The target was an antibiotic biosynthesis monooxygenase from Pseudomonadota.

Target sequence: MEIRQLLALGTTMLAMASAPAFAQDSREPYVRVAEIEIDPGQLESYKAAVNEQIEAAVRLEPGVLALYAVADKENPARILVFEMYADVEAYRAHLETDHFKKYKFTTQDMVKSLKLRDAVPIRLGAKPR

Starting nanobody, numbered sequentially along the chain: QVQLVESGGGLVQAGGSLRLSCAASGFIGDVILSGWYRQAPGKQRELVAAIQERGSAKYGDSVKGRFTISRGNAKNTVYLQMNSLSVEDTAVYYCARAVEYRIGVVTAEMFKYWGQGTQVTVSS

Modelled complex:
Amino acid sequence: MEIRQLLALGTTMLAMASAPAFAQDSREPYVRVAEIEIDPGQLESYKAAVNEQIEAAVRLEPGVLALYAVADKENPARILVFEMYADVEAYRAHLETDHFKKYKFTTQDMVKSLKLRDAVPIRLGAKPR
Amino acid sequence: QVQLVESGGGLVQAGGSLRLSCAASGFIGDVILSGWYRQAPGKQRELVAAIQERGSAKYGDSVKGRFTISRGNAKNTVYLQMNSLSVEDTAVYYCARAVEYRIGVVTAEMFKYWGQGTQVTVSS
């Protein structure tokens, strides 16, 4: 009985989060954050590779909504990449592209550590280019 | 929901071979490490083998030269080829996947996803 009342409130939350009927397509954005430590002696090569991969992904893949790579100012070998895809299927398609595969092959020996975290959006805002 | 399912376990005579498979269902994303652990009755779970997506494999000392970890052509499958089995290899074998990597380090805590296990029994 209490669960039904919570489900009614949860249904309102789910309807607002999962399917605003007028503007929503059926896809939820897939968002994740990669925390990467790079071998400092290979940092410039890594930055070239990730820049090439991000440029290609944004240009060629309509399902890649944002890829933002930043370096920690005090430790530039510590990289954070914010990734946003139209949906999980867009992410899966991204993994199969030639530019992503080239990036992974090129950088495989540069990475000292990598941690991947899935994220749930609170608010995603950016100005148009 | 991510699920890992082991198969290929069973009863085998000493000196024999088995090939374990681990299939992932559900969305895992970019897999960084895949591993096999085992646990014999009354013993702690121990690393058998681990392999990076694009890197080398690491093996437990007791299985080096006899066991080989590999990935299938489909990225959702990982194998463990076990040769020259002995009674000391009797255990429940678990596959595991990690979304974390640190060079030179493989610990069980890095593995977020675990299978239910498959029994391997080696008879003399």

All structures and binding outcomes here are predictions drawn from modelled interfaces, and none was measured.

## Variant 1: D30N

In the prediction, D30N seemed to diminish affinity. The binder's D30, in CDR1, had formed a salt bridge with target K104 and a backbone hydrogen bond to target Y91. Asparagine is similar in size but neutral, so the lost charge was a plausible cause, although the variant could not be placed reliably enough to check. The starting design remained the baseline.

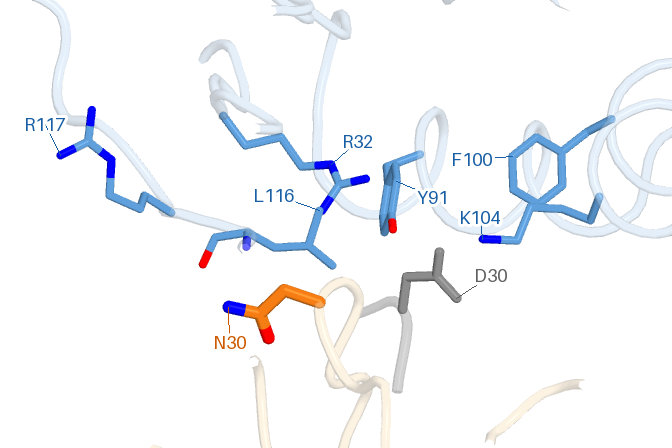
D30N laid onto the earlier pose, with the old side chain in gray, the new one in orange and target residues, including Y91, K104 and L116, in blue. Only one of the repeated predictions is pictured each time, with dashes for its possible hydrogen bonds; a bond that most other predictions lack is treated as absent in the text.

## Variant 2: E53F

For E53F, the computed verdict was a roughly equivalent binder. The glutamate, in CDR2, had made no consistent contact with the target, whereas the phenylalanine lay against Q108 on a target helix. That added packing brought no clear benefit in this background, and the baseline kept E53.

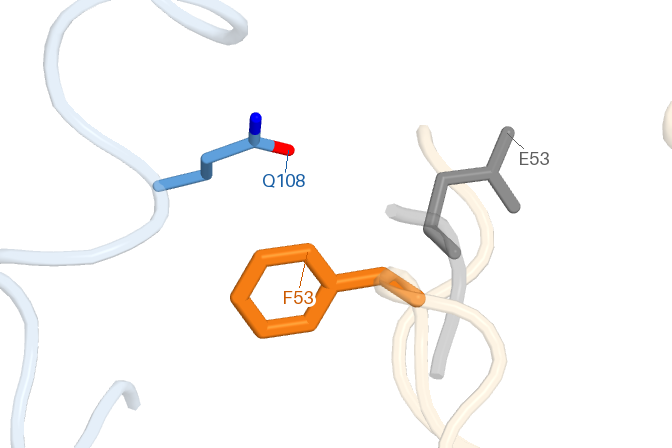
E53F beside target Q108.

## Variant 3: I32L

Predicted affinity after I32L stood above that of the baseline. Both versions of this CDR1 residue rested on L114 and L116, a hydrophobic patch on a target strand, so the contacts alone did not explain the gain. Moving the side chain's branch point one carbon outward may have given a more comfortable fit. I32L was carried forward.

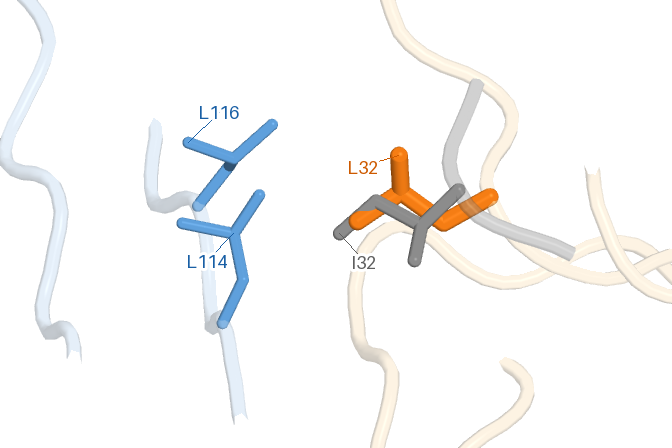
I32L with target L114 and L116.

## Variant 4: F27T

Following F27T, the nanobody was predicted to bind more weakly. F27, in CDR1, had nestled against target Y30, V88, Y91 and R92, which offer aromatic and aliphatic surface to a ring. The small, polar threonine probably could not cover that patch, though the modelled pose was too uncertain to show its contacts. F27 stayed.

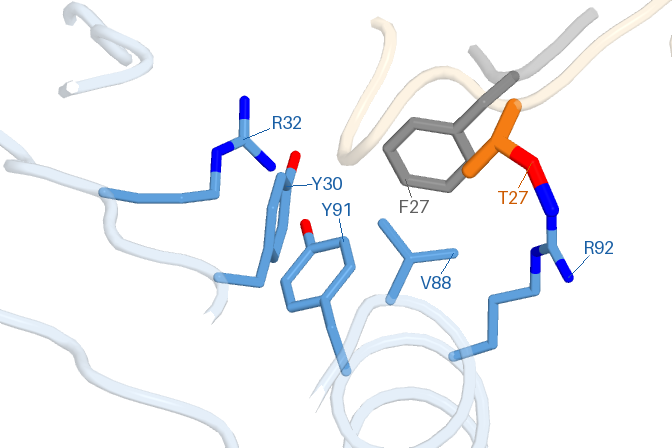
F27T among target Y30, V88, Y91 and R92.

## Variant 5: V99E

V99E was expected to improve binding. The valine, in CDR3, had touched target L116 and shared a main-chain hydrogen bond with it. Glutamate preserved that bond and added a salt bridge to target R32. It also came close to the negatively charged target D118, but the attraction apparently outweighed any repulsion. V99E joined I32L in the baseline.

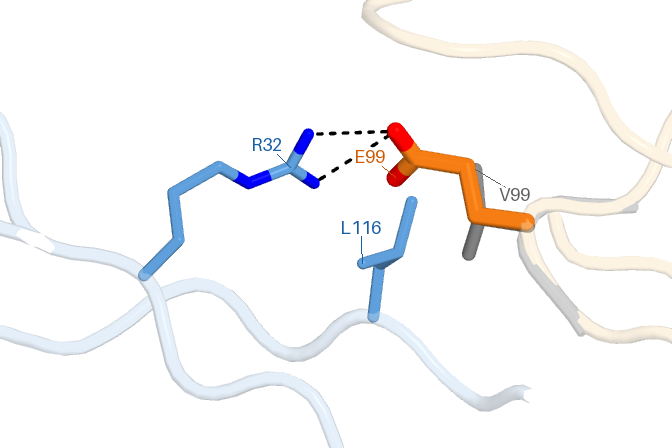
V99E with target R32 and L116, the old binder laid onto the new pose.

## Variant 6: R102Y

Swapping in R102Y left a far weaker predicted binder. The arginine, in CDR3, had leaned on target S113, and the tyrosine variant gave no dependable pose. So modest a contact hardly accounted for so large a loss; the charge or flexibility of arginine may have mattered to the loop as a whole. The mutation was dropped.

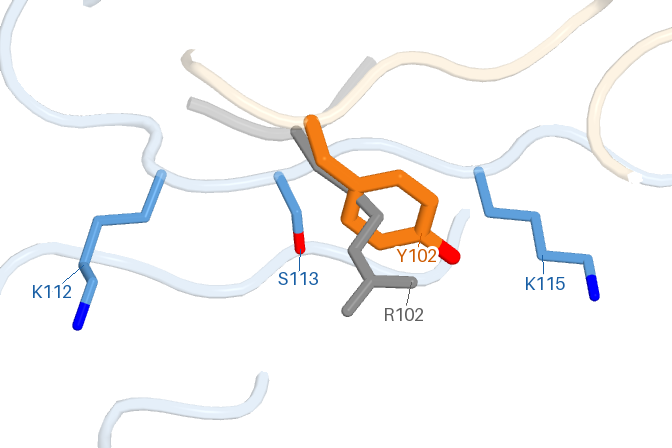
R102Y near target K112, S113 and K115.

## Variant 7: F27D

F27D appeared to lower the modelled affinity. In the current baseline, the phenylalanine lay against target Y91 and R92. Aspartate contacted target V88 and R92 and formed a salt bridge with the arginine, but no longer reached Y91. The ion pair presumably failed to repay the lost aromatic packing and the cost of partly desolvating a carboxylate. F27 was retained.

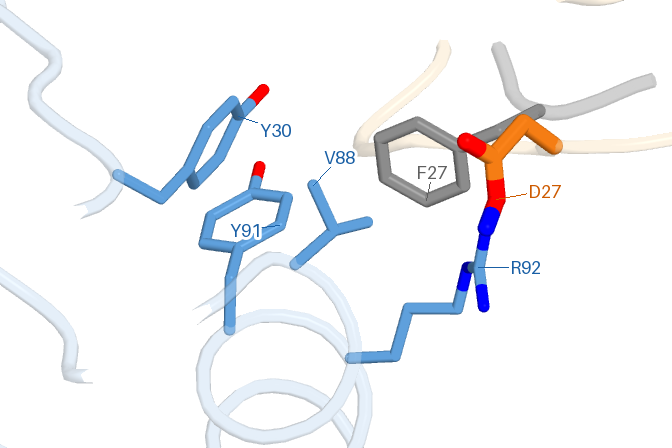
F27D with target Y30, V88, Y91 and R92.

## Variant 8: E53F

With I32L/V99E now in place, the computed verdict on E53F was an improved binder. As before, a glutamate without a stable partner gave way to a ring resting on target Q108. The local contacts did not reveal why the same mutation now helped, though the intervening changes may have seated the binder so that this packing counted for more. The baseline became I32L/E53F/V99E.

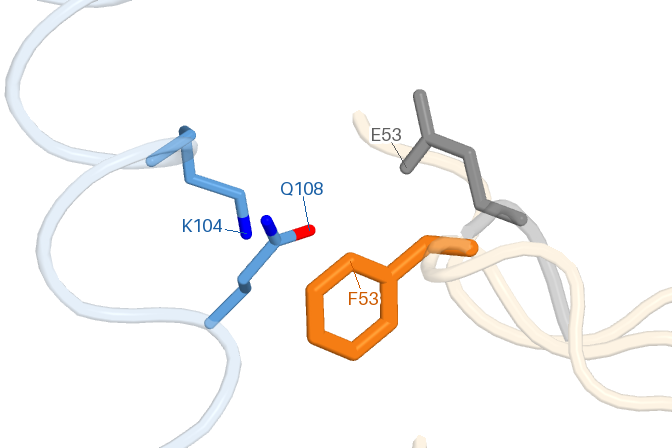
E53F beside target K104 and Q108.

## Variant 9: E99V

Predicted affinity after the reversion E99V fell below that of the baseline. Valine kept both the packing and the main-chain hydrogen bond with target L116, but gave up the salt bridge to target R32. A potentially repulsive approach between the binder's K112 and that arginine also disappeared, evidently without making up the difference. This supported the salt bridge as the reason to prefer E99, which stayed.

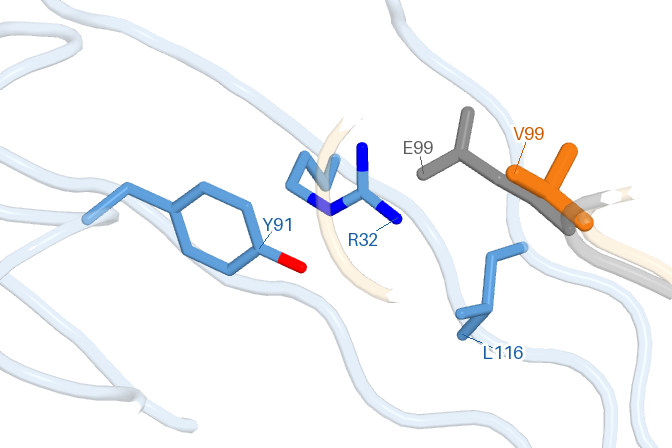
E99V with target R32, Y91 and L116.

## Variant 10: I103D

Following I103D, the modelled binder held the target about as strongly as before. Isoleucine and aspartate at this CDR3 position both lay against target K112 and made a main-chain hydrogen bond with it. Such a bond needs no particular side chain, which may be why so sharp a change in chemistry was tolerated. The baseline kept I103.

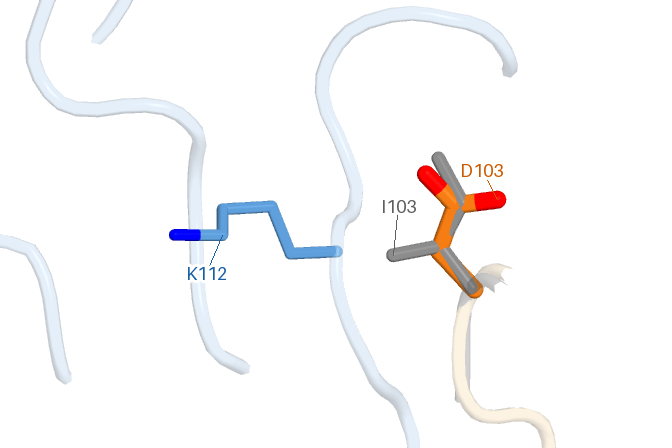
I103D next to target K112.

## Variant 11: F53L

F53L was expected to weaken binding severely. The ring had rested on target Q108, whereas leucine found no lasting contact, and the binder moved on the target. Its R54 gained a hydrogen bond to the Q108 backbone, but its D30 lost the salt bridge to target K104 and its Y101 came away from target V111. The ring may therefore have helped hold an orientation on which the other loops depended. F53 was kept.

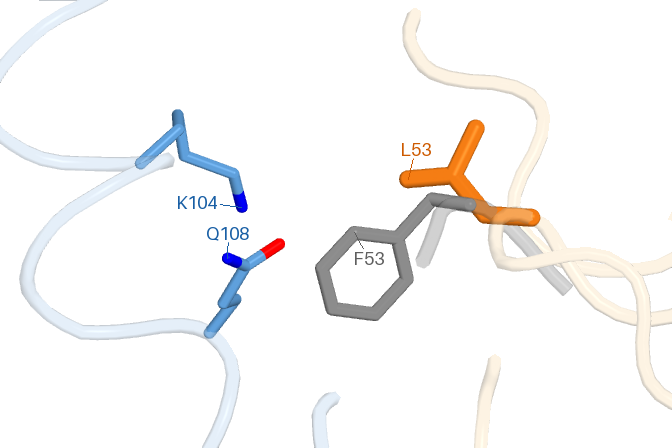
F53L with target K104 and Q108.

## Variant 12: I103R

Swapping in I103R made the nanobody a stronger predicted binder. Arginine retained the isoleucine's packing and main-chain hydrogen bond with target K112. It also formed a salt bridge with D39 in a target loop and hydrogen bonds to the backbone of target D109 and V111, while the binder's Y101 picked up target S113.

A long side chain ending in a positive hydrogen-bond donor could reach partners that neither isoleucine nor aspartate had engaged, which probably explained the gain. I103R entered the baseline.

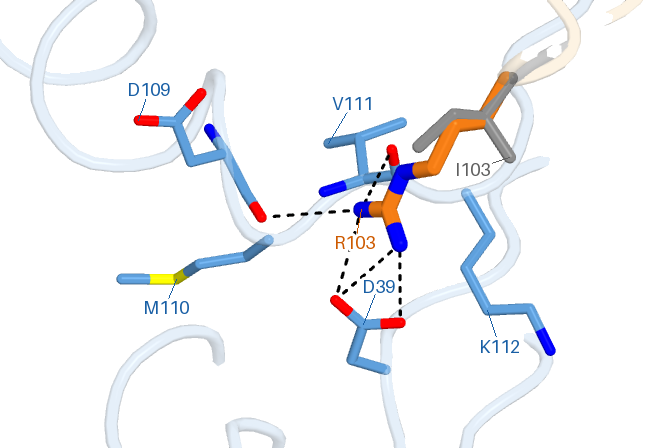
I103R among target D39, D109, V111 and K112.

## Variant 13: Q52D

Q52D seemed to enhance the computed affinity. Neither glutamine nor aspartate at this CDR2 position touched the target consistently, so no direct contact explained the result. The neighbouring F53 gained packing against target K104, while the binder's Y101 lost its contact with target S113. An indirect effect on the shape of CDR2, or on the local charge, was possible. Q52D was carried forward.

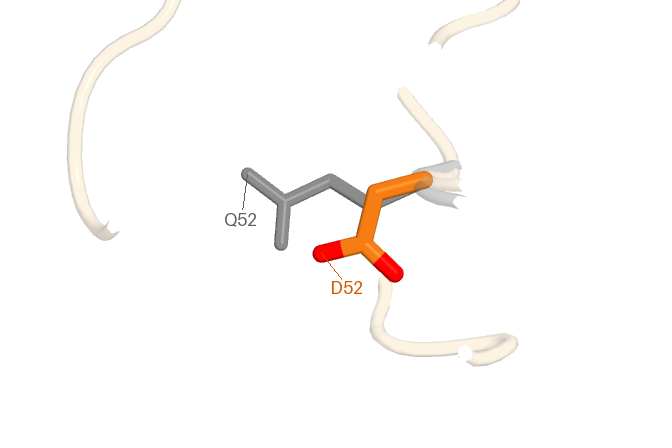
Q52D, with the old binder laid onto the new pose and no target residue near enough to draw.

## Variant 14: F27D

On the updated baseline, the predicted verdict for F27D was an impaired binder. The ring by now lay across V88, Y91, R92 and L95 on a helical face of the target. Aspartate kept V88 and again paired with R92, but lost Y91 and L95, and the pose changed. The binder's D30 gained a backbone hydrogen bond to target Y91, yet the polar contacts seemed a poor exchange for broad nonpolar packing. F27 remained.

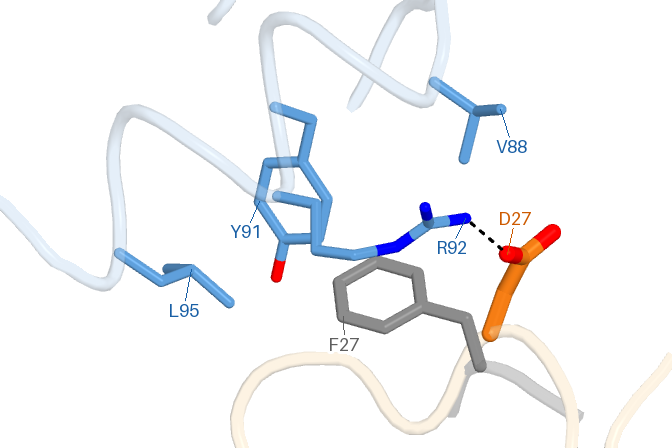
F27D against target V88, Y91, R92 and L95.

## Variant 15: F53L

Modelled affinity after F53L stood below that of the baseline. Phenylalanine had spanned target K104 and Q108, while leucine reached only Q108. The penalty was smaller than in variant 11, perhaps because leucine now kept a foothold. Both results suggested that a broad ring suited these long target side chains better than a smaller aliphatic group did, and F53 stayed.

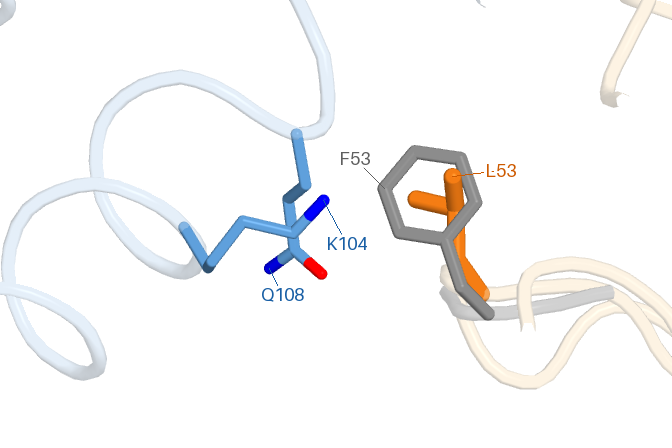
F53L beside target K104 and Q108.

## Variant 16: Y101F

Following Y101F, predicted binding was about as strong as before. Phenylalanine preserved this CDR3 residue's packing against target V111 and K112 and its main-chain hydrogen bond with target L114, and also touched target S113. Elsewhere, the binder's D30 gained a backbone hydrogen bond to target Y91, and its R54 lost a salt bridge to target D109. The hydroxyl looked dispensable, but removing it offered no clear advantage, and Y101 was retained.

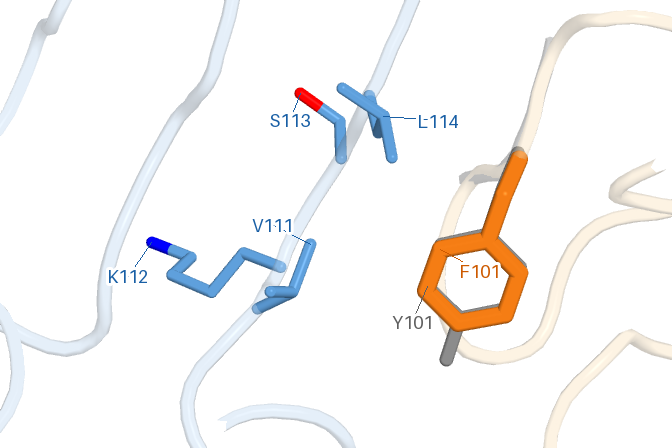
Y101F along target V111, K112, S113 and L114.

## Variant 17: F27E

F27E was expected to weaken binding. Where the ring had covered target V88, Y91, R92 and L95, glutamate only grazed R92, and the binder settled into a different position. Like aspartate, the longer acid was no substitute for phenylalanine, which fitted a site that rewards nonpolar surface despite its arginine. The baseline was unchanged.

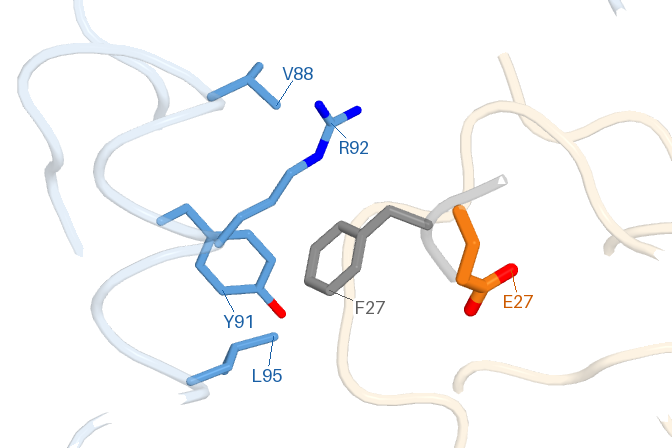
F27E with target V88, Y91, R92 and L95.

## Variant 18: L32F

Swapping in L32F gave a weaker binder in the prediction. Phenylalanine contacted target L114 and L116 just as leucine had, but the binder's nearby D30 lost its packing against L116. The larger ring may have crowded this part of CDR1. Taken with the isoleucine result, this suggested that shape mattered here as well as hydrophobicity. L32 was kept.

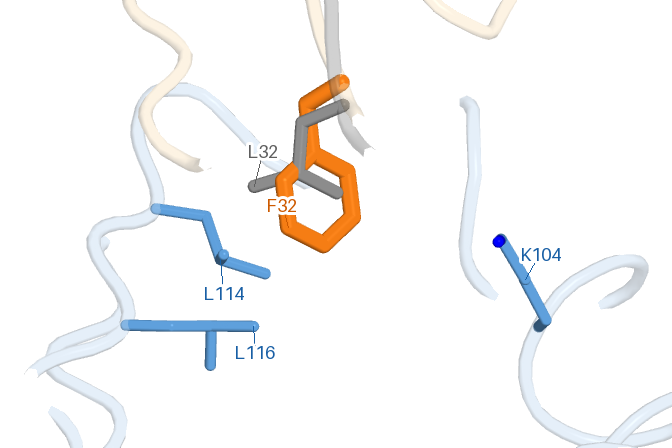
L32F near target K104, L114 and L116.

## The final design

The best design overall was variant 13, carrying I32L/Q52D/E53F/V99E/I103R. It was predicted to bind far better than the starting nanobody, and its interface was modelled with confidence.

Final sequence: QVQLVESGGGLVQAGGSLRLSCAASGFIGDVLLSGWYRQAPGKQRELVAAIDFRGSAKYGDSVKGRFTISRGNAKNTVYLQMNSLSVEDTAVYYCARAEEYRRGVVTAEMFKYWGQGTQVTVSS

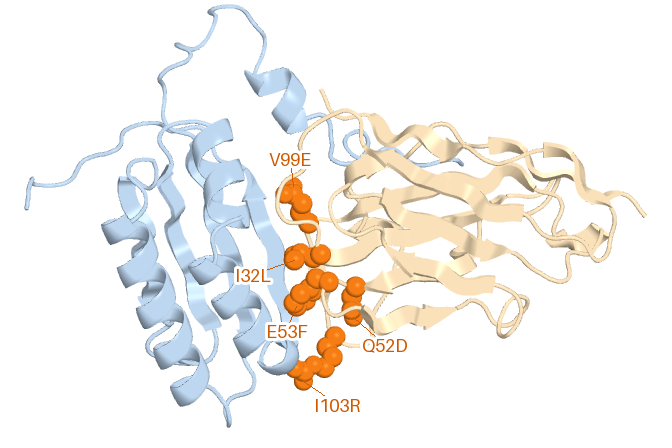
The whole final complex, with the target in pale blue, the binder in pale orange and the side chains that differ from the start as orange spheres.

## What this target wants from a binder

The predictions favored a CDR3 that paired its backbone with a target strand, with binder positions 99, 101 and 103 hydrogen-bonded to target L116, L114 and K112, respectively. Complementary charges at the ends of that stretch were preferred: glutamate at 99 for target R32, and arginine at 103 for target D39 and the backbone of target D109 and V111. Between them, tyrosine and phenylalanine served about equally at 101.

On the target's helices, the models favored phenylalanine at binder position 27, over V88, Y91, R92 and L95, and at binder position 53, against K104 and Q108, although the latter helped only once I32L/V99E was present. Leucine was the best residue tried at binder position 32, facing target L114 and L116. Aspartate was preferred at 30, opposite target K104, and at 52, where its effect appeared indirect.

The predictions argued against threonine or an acid at binder position 27, even when the acid formed a salt bridge, and against giving up the charges at 30 and 99. They also disfavored tyrosine in place of R102, for reasons the contacts left unclear. Nor were hydrophobic residues interchangeable: leucine at 53, and isoleucine or phenylalanine at 32, all gave weaker predicted binding.